# Substitutions in a minibinder against a putative aspartyl protease

The target is a putative aspartyl protease from Mucilaginibacter.

Target sequence: MSYNLKVLTNGLVICEISVVNPGTGKTATCNALIDTGAEITLLCPSVFDELEFNDNQLAEGGTSSLDGDGKSKVAIVDMKLPSTNWTSFRTLVYRKDISKRVEYDAIIGVNILRNYQFVYHGAKKTAWLDEV

Starting binder sequence: MEELKRELARLLDELKDIIYKKFGKGIVKDMMKALVAYLMGGNNPDEITEEEMREIIEDAREYIEYLKSQ

Backbone model:
């Protein structure tokens, strides 16, 4: 199964995602950057906070990321590509500030991407994920 | 209750191994913390009933089966 991704004129690879608090069904939609240089998957605070996790349903994670401090809130979400049947069930996400950009509010990292073949053809402005 | 706690501990150890292989070493600790918070559903660990514990165990088994099917 292949899942088409959008390649912007600046070369960034973006997809729209839906994320769900599995305990309540609260849902948020945003654009995510496909980032093979990120170890973890992030939601910016505004998107994360739309999911309305109770404090008791959150944990604190440490990251050694070059951009982050030592601690961030972490949670389990379900994640979907709305126009497809792609789902990532019970996925770890970090609540982290992302450099303010209009193109994305989330980052999909290699913790998810490692389970796919990611294809990127920069000259043709095409990209996709293949199930393995 | 002691037997149920042992079973949950075994399931969490199994999940840890699967998560390490599926999602990578760097996130295992954080994912286990988040997963425990999710499975507990906000329940106080000191006040969990046996019925609540059985539901948590069932959810953990279901997630293990899901990960194995991927």
């Amino acid at each position: 199964m292949s899942y088409n991704l959008k390649v912007l004129t600046n070369g960034l690879v973006i997809c729209e995602i839906s994320v769900v608090n599995p305990g309540t069904g609260k849902t948020a939609t945003c654009n995510a950057l496909i980032d093979t240089g990120a170890e973890i998957t992030l939601l910016c605070p505004s998107v994360f906070d739309e999911l309305e996790f109770n404090d008791n349903q959150l944990a604190e994670g440490g990251t050694s990321s070059l951009d982050g401090d030592g601690k961030s809130k972490v949670a389990i979400v379900d994640m979907k590509l709305p126009s497809t049947n792609w789902t990532s069930f019970r996925t770890l996400v970090y609540r982290k500030d992302i450099s303010k950009r209009v193109e994305y509010d989330a980052i999909i990292g290699v913790n998810i991407l490692r389970n796919y073949q990611f294809v990127y053809h920069g000259a043709k402005k095409t990209a996709w994920l293949d199930e393995v | 209750m002691e037997e149920l706690k042992r079973e949950l501990a075994r399931l969490l150890d199994e999940l840890k191994d699967i998560i390490y292989k599926k999602f990578g070493k760097g996130i295992v600790k954080d994912m286990m913390k988040a997963l425990v918070a999710y499975l507990m559903g906000g329940n106080n660990p000191d006040e969990i009933t046996e019925e609540e514990m059985r539901e948590i165990i069932e959810d953990a088994r279901e997630y293990i089966e899901y990960l194995k099917s991927q």

All structures here are computed models, and every effect on binding is an estimate that no experiment has checked.

## D to M at position 30

The first mutant changes D to M at position 30 of the starting binder, which is the template until a better design replaces it. D30, on helix 2, rests against target G61 and Y94 and hydrogen-bonds to Y94 and the G62 backbone. Predicted affinity decreases sharply. The model finds no reliable binding position, possibly because methionine is longer and cannot supply those polar interactions.

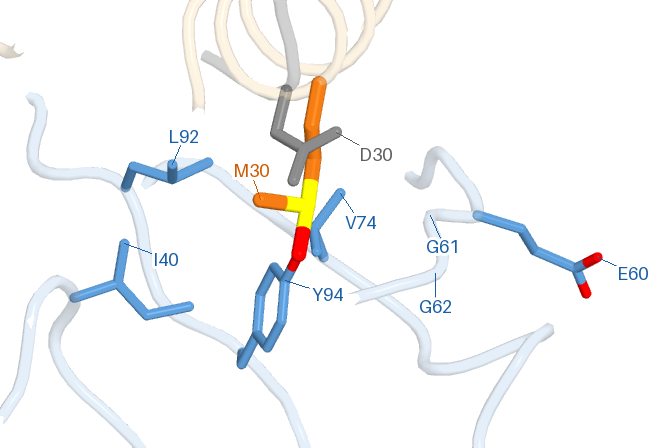
D to M at position 30 near target G61, G62 and Y94, with the old side chain gray, the new one orange and target residues blue. Only one of the repeated predictions is pictured each time, with dashes for its possible hydrogen bonds; some don't hold up in repeat predictions, and the text doesn't count them.

## D to N at position 30

Changing D to N at position 30 removes the charge from the side chain that meets target G61, G62 and Y94. The mutant comes out about level in the prediction, and the template stays. Asparagine reproduces the contacts of aspartate, suggesting that shape and hydrogen bonding matter more here than charge.

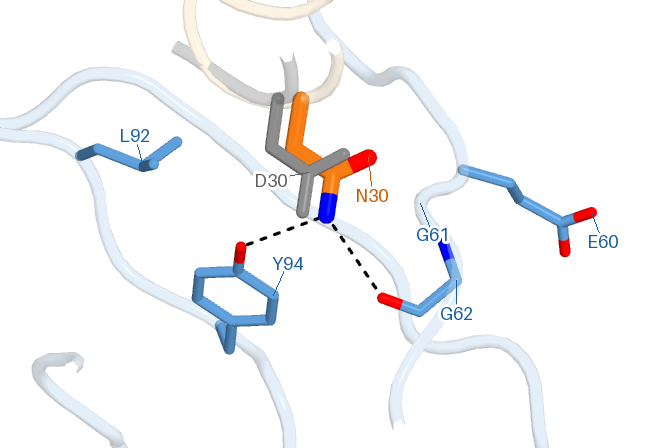
D to N at position 30, beside target G61, G62 and Y94.

## Y to F at position 38 and Y to K at position 66

This mutant pairs Y to F at position 38 with Y to K at position 66. Binder Y38 lies against target P22, I76 and R90 and hydrogen-bonds to R90, while Y66, on helix 3, contacts target F89 and bonds to its backbone. The pair comes out behind in the prediction. Both new residues keep the packing but lose the hydrogen bonds, and binder I27 leaves target L92. Either tyrosine could account for the loss.

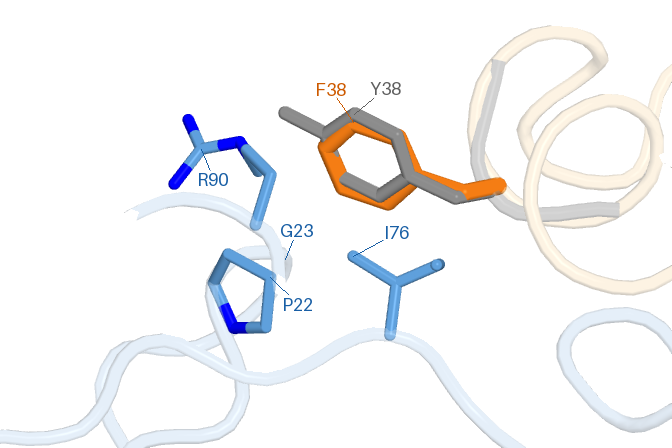
Y to F at position 38, among target P22, I76 and R90.

## K to E at position 22

The substitution K to E at position 22 reverses a charge on helix 1, where the lysine only grazes target R114 and N115. Predicted affinity is essentially unchanged, so K22 stays. E22 gains packing, a salt bridge and a backbone hydrogen bond with target R114, while binder I27 trades target L92 for E39 and I40. An exposed charge pair may repay little more than the cost of shedding water.

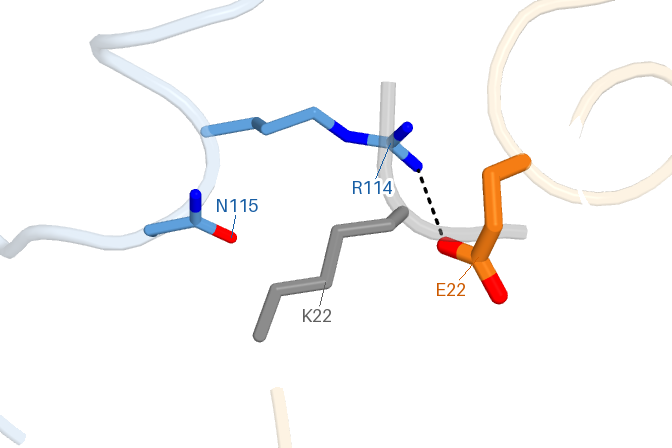
K to E at position 22, next to target R114 and N115.

## G to Y at position 42 and Y to F at position 66

Here G to Y at position 42 accompanies Y to F at position 66. Binder G42, in a loop, brushes target N56, and Y66 contacts target F89 and bonds to its backbone. The prediction puts this mutant level with the template, which is retained. Y42 hydrogen-bonds to target N21 and the G23 backbone and lies against G23 and Q57, while F66 keeps only its packing. A gain may offset a loss, or both may be small.

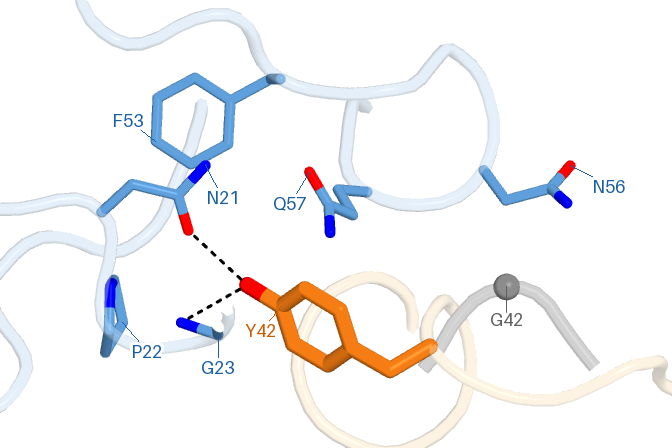
G to Y at position 42, near target N21, G23 and Q57.

## D to E at position 30 and M to A at position 31

D to E at position 30 lengthens the side chain bonded to target G62 and Y94, and M to A at position 31 trims the one touching target L92. The mutant comes out far behind in the prediction. It has no dependable docked arrangement. Glutamate may overreach its partners and alanine may leave a gap, but their effects cannot be separated.

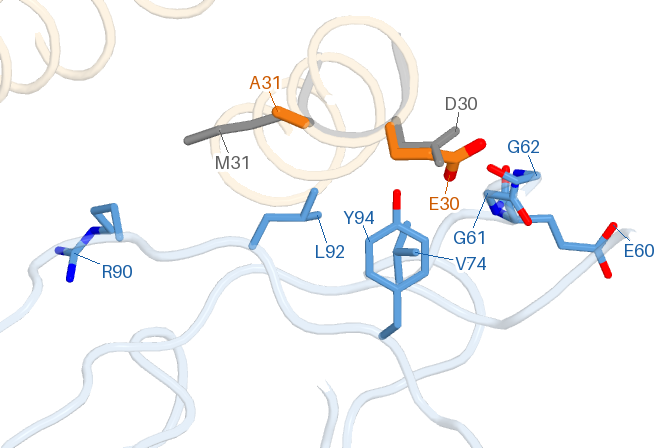
D to E at position 30 and M to A at position 31, laid onto the template's pose near target G62, L92 and Y94.

## D to V at position 30 and G to Q at position 41

D to V at position 30 replaces the hydrogen-bond partner of target G62 and Y94, and G to Q at position 41 alters a residue with no consistent target contact. Predicted affinity decreases. V30 sits against target G61, V74 and L92 without hydrogen bonds, and Q41 finds no lasting partner. Binder K33 also loses its bond to the target E60 backbone, and A34 leaves target V74 and A75, suggesting that helix 2 is less well seated.

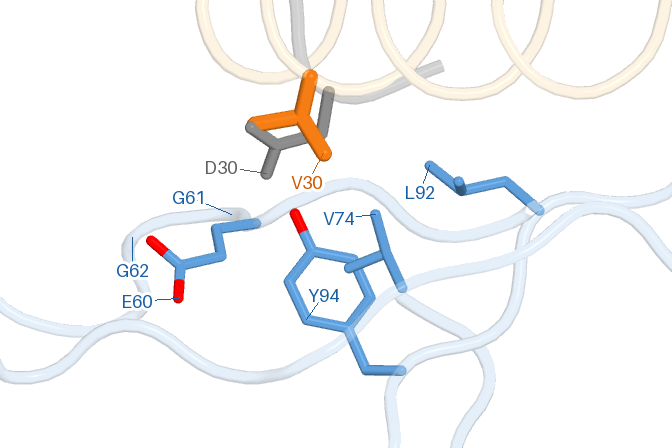
D to V at position 30, with target G61, V74, L92 and Y94.

## M to K at position 31 and G to M at position 42

This mutant combines M to K at position 31 with G to M at position 42. Binder M31 leans on target L92, and G42 just reaches target N56. The pair comes out ahead in the prediction and becomes the template.

K31 lies along target I76 and L92 and hydrogen-bonds to the R90 backbone, and M42 meets target G23. Binder D59 gains a salt bridge to R90, while I27 loses target L92. Lysine plausibly suits this site because its carbon chain covers nonpolar residues while its amine reaches a backbone carbonyl, though this mutant alone cannot assign the credit.

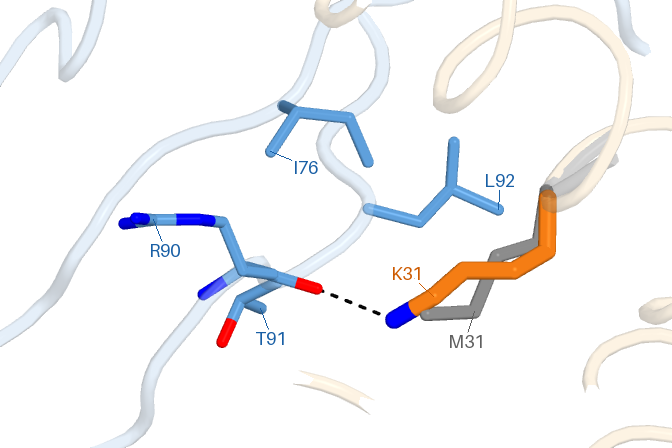
M to K at position 31, beside target I76, R90 and L92.

## D to E at position 59 and Y to K at position 66

On helix 3, D to E at position 59 extends the salt-bridge partner of target R90, and Y to K at position 66 removes the ring at target F89. Relative to the new template, predicted affinity decreases. E59 keeps the salt bridge, whereas K66 touches F89 without bonding to its backbone. Both mutants carrying K66 fall behind, which casts suspicion on lysine without isolating it.

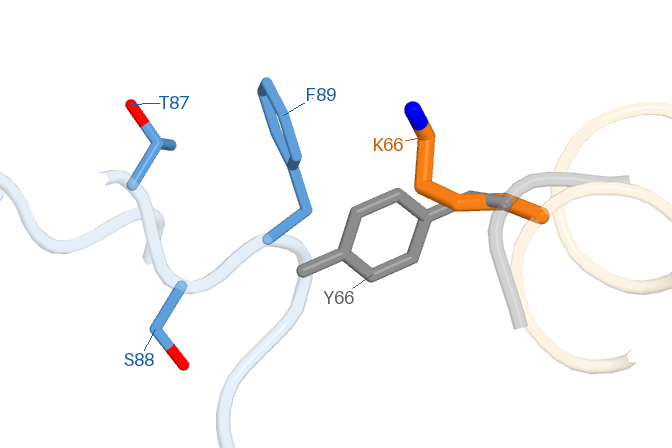
Y to K at position 66, alongside target T87, S88 and F89.

## Y to A at position 38 and D to N at position 59

Y to A at position 38 removes the ring lying against target P22, I76 and R90, and D to N at position 59 neutralizes the acid paired with R90. A large decrease in predicted affinity follows. The binder cannot be placed with confidence, perhaps because both substitutions weaken its hold around the same arginine.

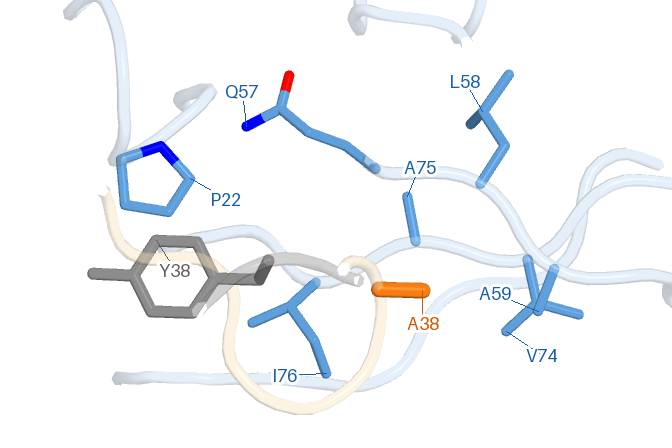
Y to A at position 38, with target P22, Q57 and I76 among the residues drawn.

## Y to F at position 38 and G to Y at position 41

Y to F at position 38 deletes the hydroxyl of the residue bonded to target R90, and G to Y at position 41 adds a ring where glycine skims target N56 and Q57. In the prediction, this mutant comes out far behind. No convincing complex emerges. The earlier mutant with F38 still docks, so crowding at position 41 is a plausible contributor.

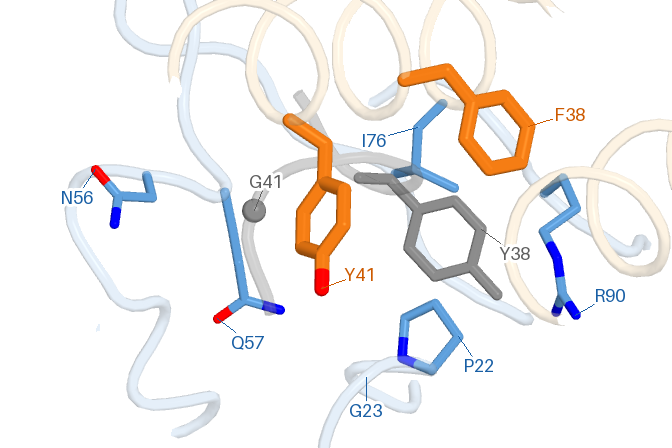
Y to F at position 38 and G to Y at position 41, overlaid on the template's pose near target N56, Q57, I76 and R90.

## G to L at position 41

G to L at position 41 alters only the end of helix 2, in light contact with target N56 and Q57. Predicted affinity decreases steeply. The binding position becomes uncertain, suggesting that this template needs the small size or backbone freedom of glycine.

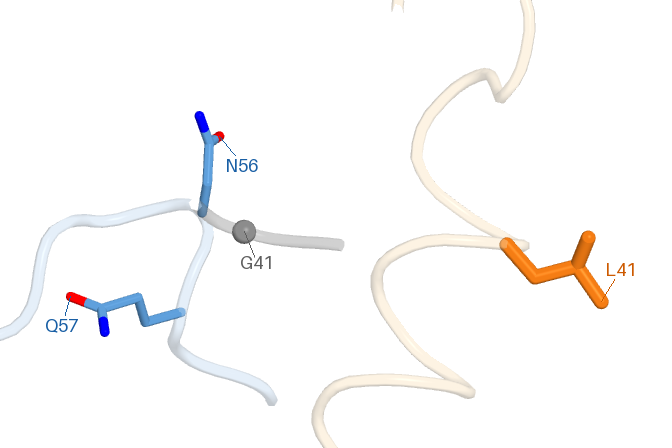
G to L at position 41, laid onto the template's pose beside target N56 and Q57.

## L to I at position 35 and Y to W at position 66

The substitutions are L to I at position 35, which scarcely reaches target I76, and Y to W at position 66, which contacts target F89 and bonds to its backbone. Together they come out far behind in the prediction. I35 now packs against I76, and W66 stays on F89 without the hydrogen bond. Binder K31 loses target I76, F23 loses target R114, and D59 loses its salt bridge, so the branched residue or the larger ring may shift the wider interface.

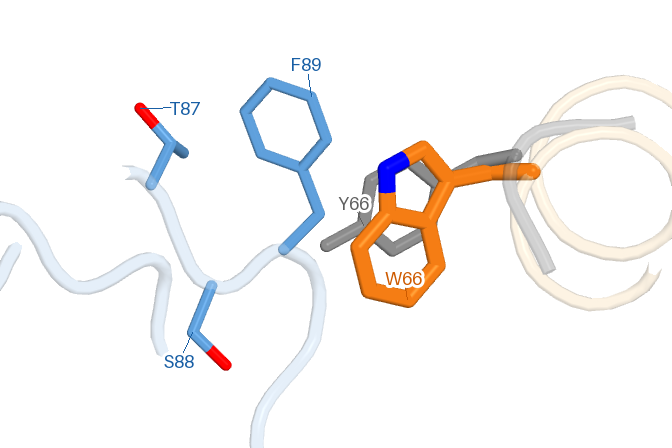
Y to W at position 66, near target T87, S88 and F89.

## M to H at position 42

M to H at position 42 changes the loop residue resting on target G23. Predicted affinity holds about steady, and the template keeps methionine. H42 makes no persistent target contact, so the G23 contact probably contributes little.

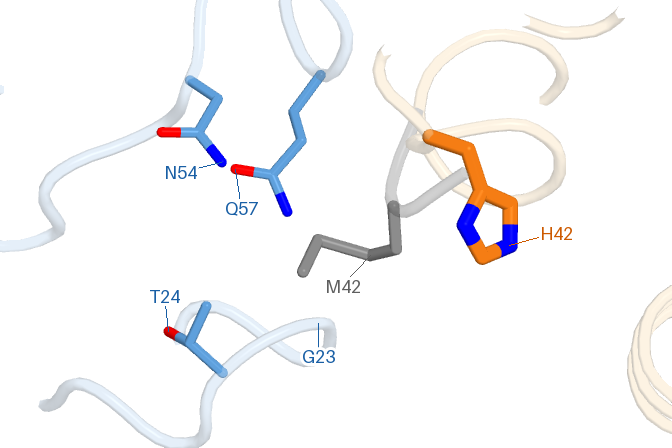
M to H at position 42, with target G23, T24, N54 and Q57.

## Y to E at position 20 and E to Q at position 52

Y to E at position 20, on helix 1, and E to Q at position 52, on helix 3, affect residues without stable target contacts. Predicted affinity increases, and both substitutions enter the template. Neither new residue engages the target. The backbone of binder K22 gains a hydrogen bond to target N115 and F23 loses its packing against target R114, but these shifts do not clearly explain the gain.

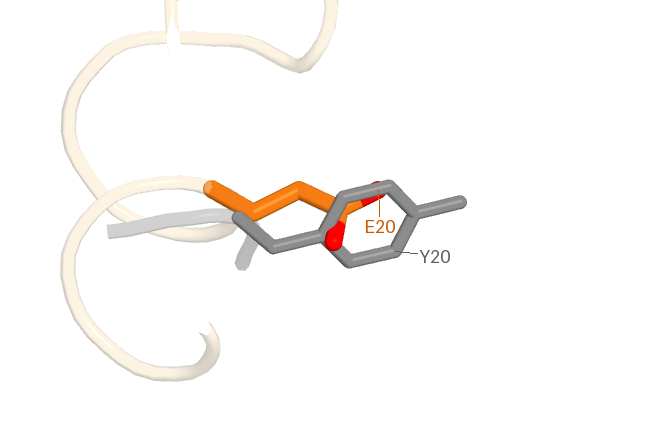
Y to E at position 20, with no target residue close enough to be drawn.

## G to S at position 41

G to S at position 41 adds a small polar side chain where glycine grazes target N54, N56 and Q57. The mutant falls far behind in the prediction. Again no reliable complex forms, and since serine is small, backbone geometry may matter as well as space. The earlier Q41 mutant does dock, perhaps because it still has a flexible glycine at position 42.

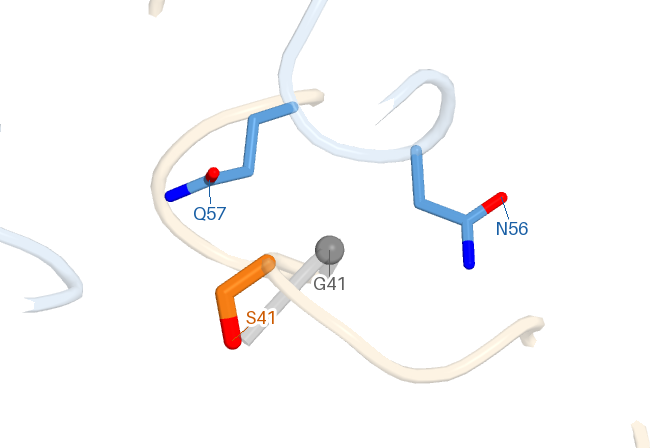
G to S at position 41, overlaid on the template's pose near target N56 and Q57.

## F to Q at position 23

F to Q at position 23 replaces a helix 1 ring that lies against target N111. This mutant comes out ahead in the prediction and is the new template. Q23 only brushes target N111 and R114, and binder A34 loses target V74. A polar side chain may suit this polar patch better, although no new contact accounts for the result.

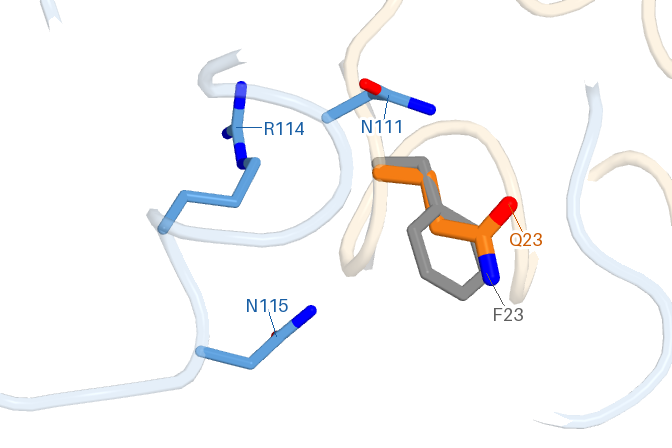
F to Q at position 23, beside target N111, R114 and N115.

## K to M at position 31

K to M at position 31 restores the starting residue where lysine covers target I76 and L92 and bonds to the R90 backbone. Predicted affinity decreases greatly, so lysine stays. M31 keeps the packing but lacks the hydrogen bond. The binder also loses the salt bridge from D59 to target R90 and a bond from Y66 to the target T87 backbone, though G41 gains one to target N56. This single substitution isolates the value of K31, whose amine probably helps hold the neighboring contacts in register.

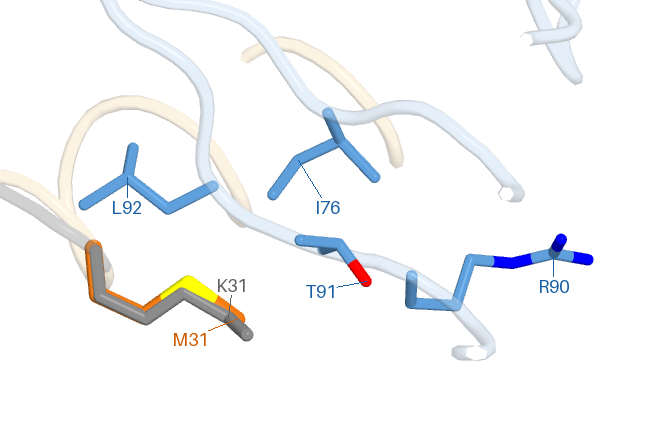
K to M at position 31, among target I76, R90, T91 and L92.

## The resulting design and what the target favors

The best design comes out far ahead of the start in the prediction. It carries Y to E at position 20, F to Q at position 23, M to K at position 31, G to M at position 42 and E to Q at position 52.

Final binder sequence: MEELKRELARLLDELKDIIEKKQGKGIVKDKMKALVAYLMGMNNPDEITEEQMREIIEDAREYIEYLKSQ

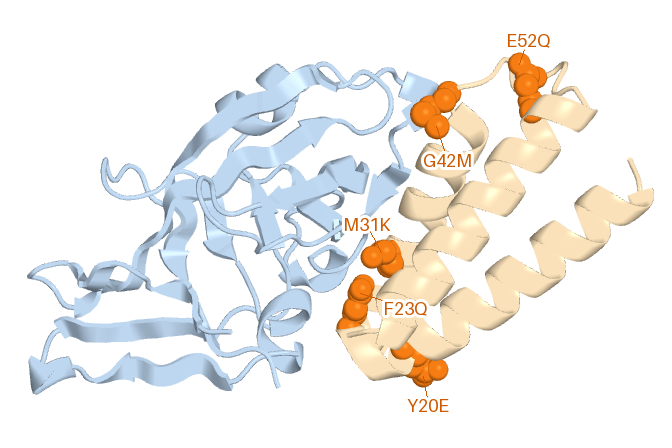
The final complex, with the target pale blue, the binder pale orange and side chains that differ from the start as orange spheres.

The predictions favor a helix 2 that combines packing with hydrogen bonds to the target's backbone. Binder position 30 suits a short polar residue, D or N, facing target G62 and Y94. Position 31 favors lysine, reaching across target I76 and L92 to the R90 backbone. Binder K33, A34, A37 and Y63 also line the interface, but their alternatives are untested.

Around target R90 and F89, the models favor keeping binder Y38, an acid at position 59 and Y66, with phenylalanine possibly tolerated at 66. That evidence comes entirely from paired substitutions. At the periphery, glutamine is preferred to phenylalanine at position 23, E20 and Q52 help as a pair for unclear reasons, and position 42 is permissive.

The predictions argue against replacing binder G41, putting a nonpolar residue at position 30 or 31, and, less certainly, using lysine or tryptophan at position 66. Extra contacts at the rim, such as a salt bridge to target R114, do not by themselves raise predicted affinity.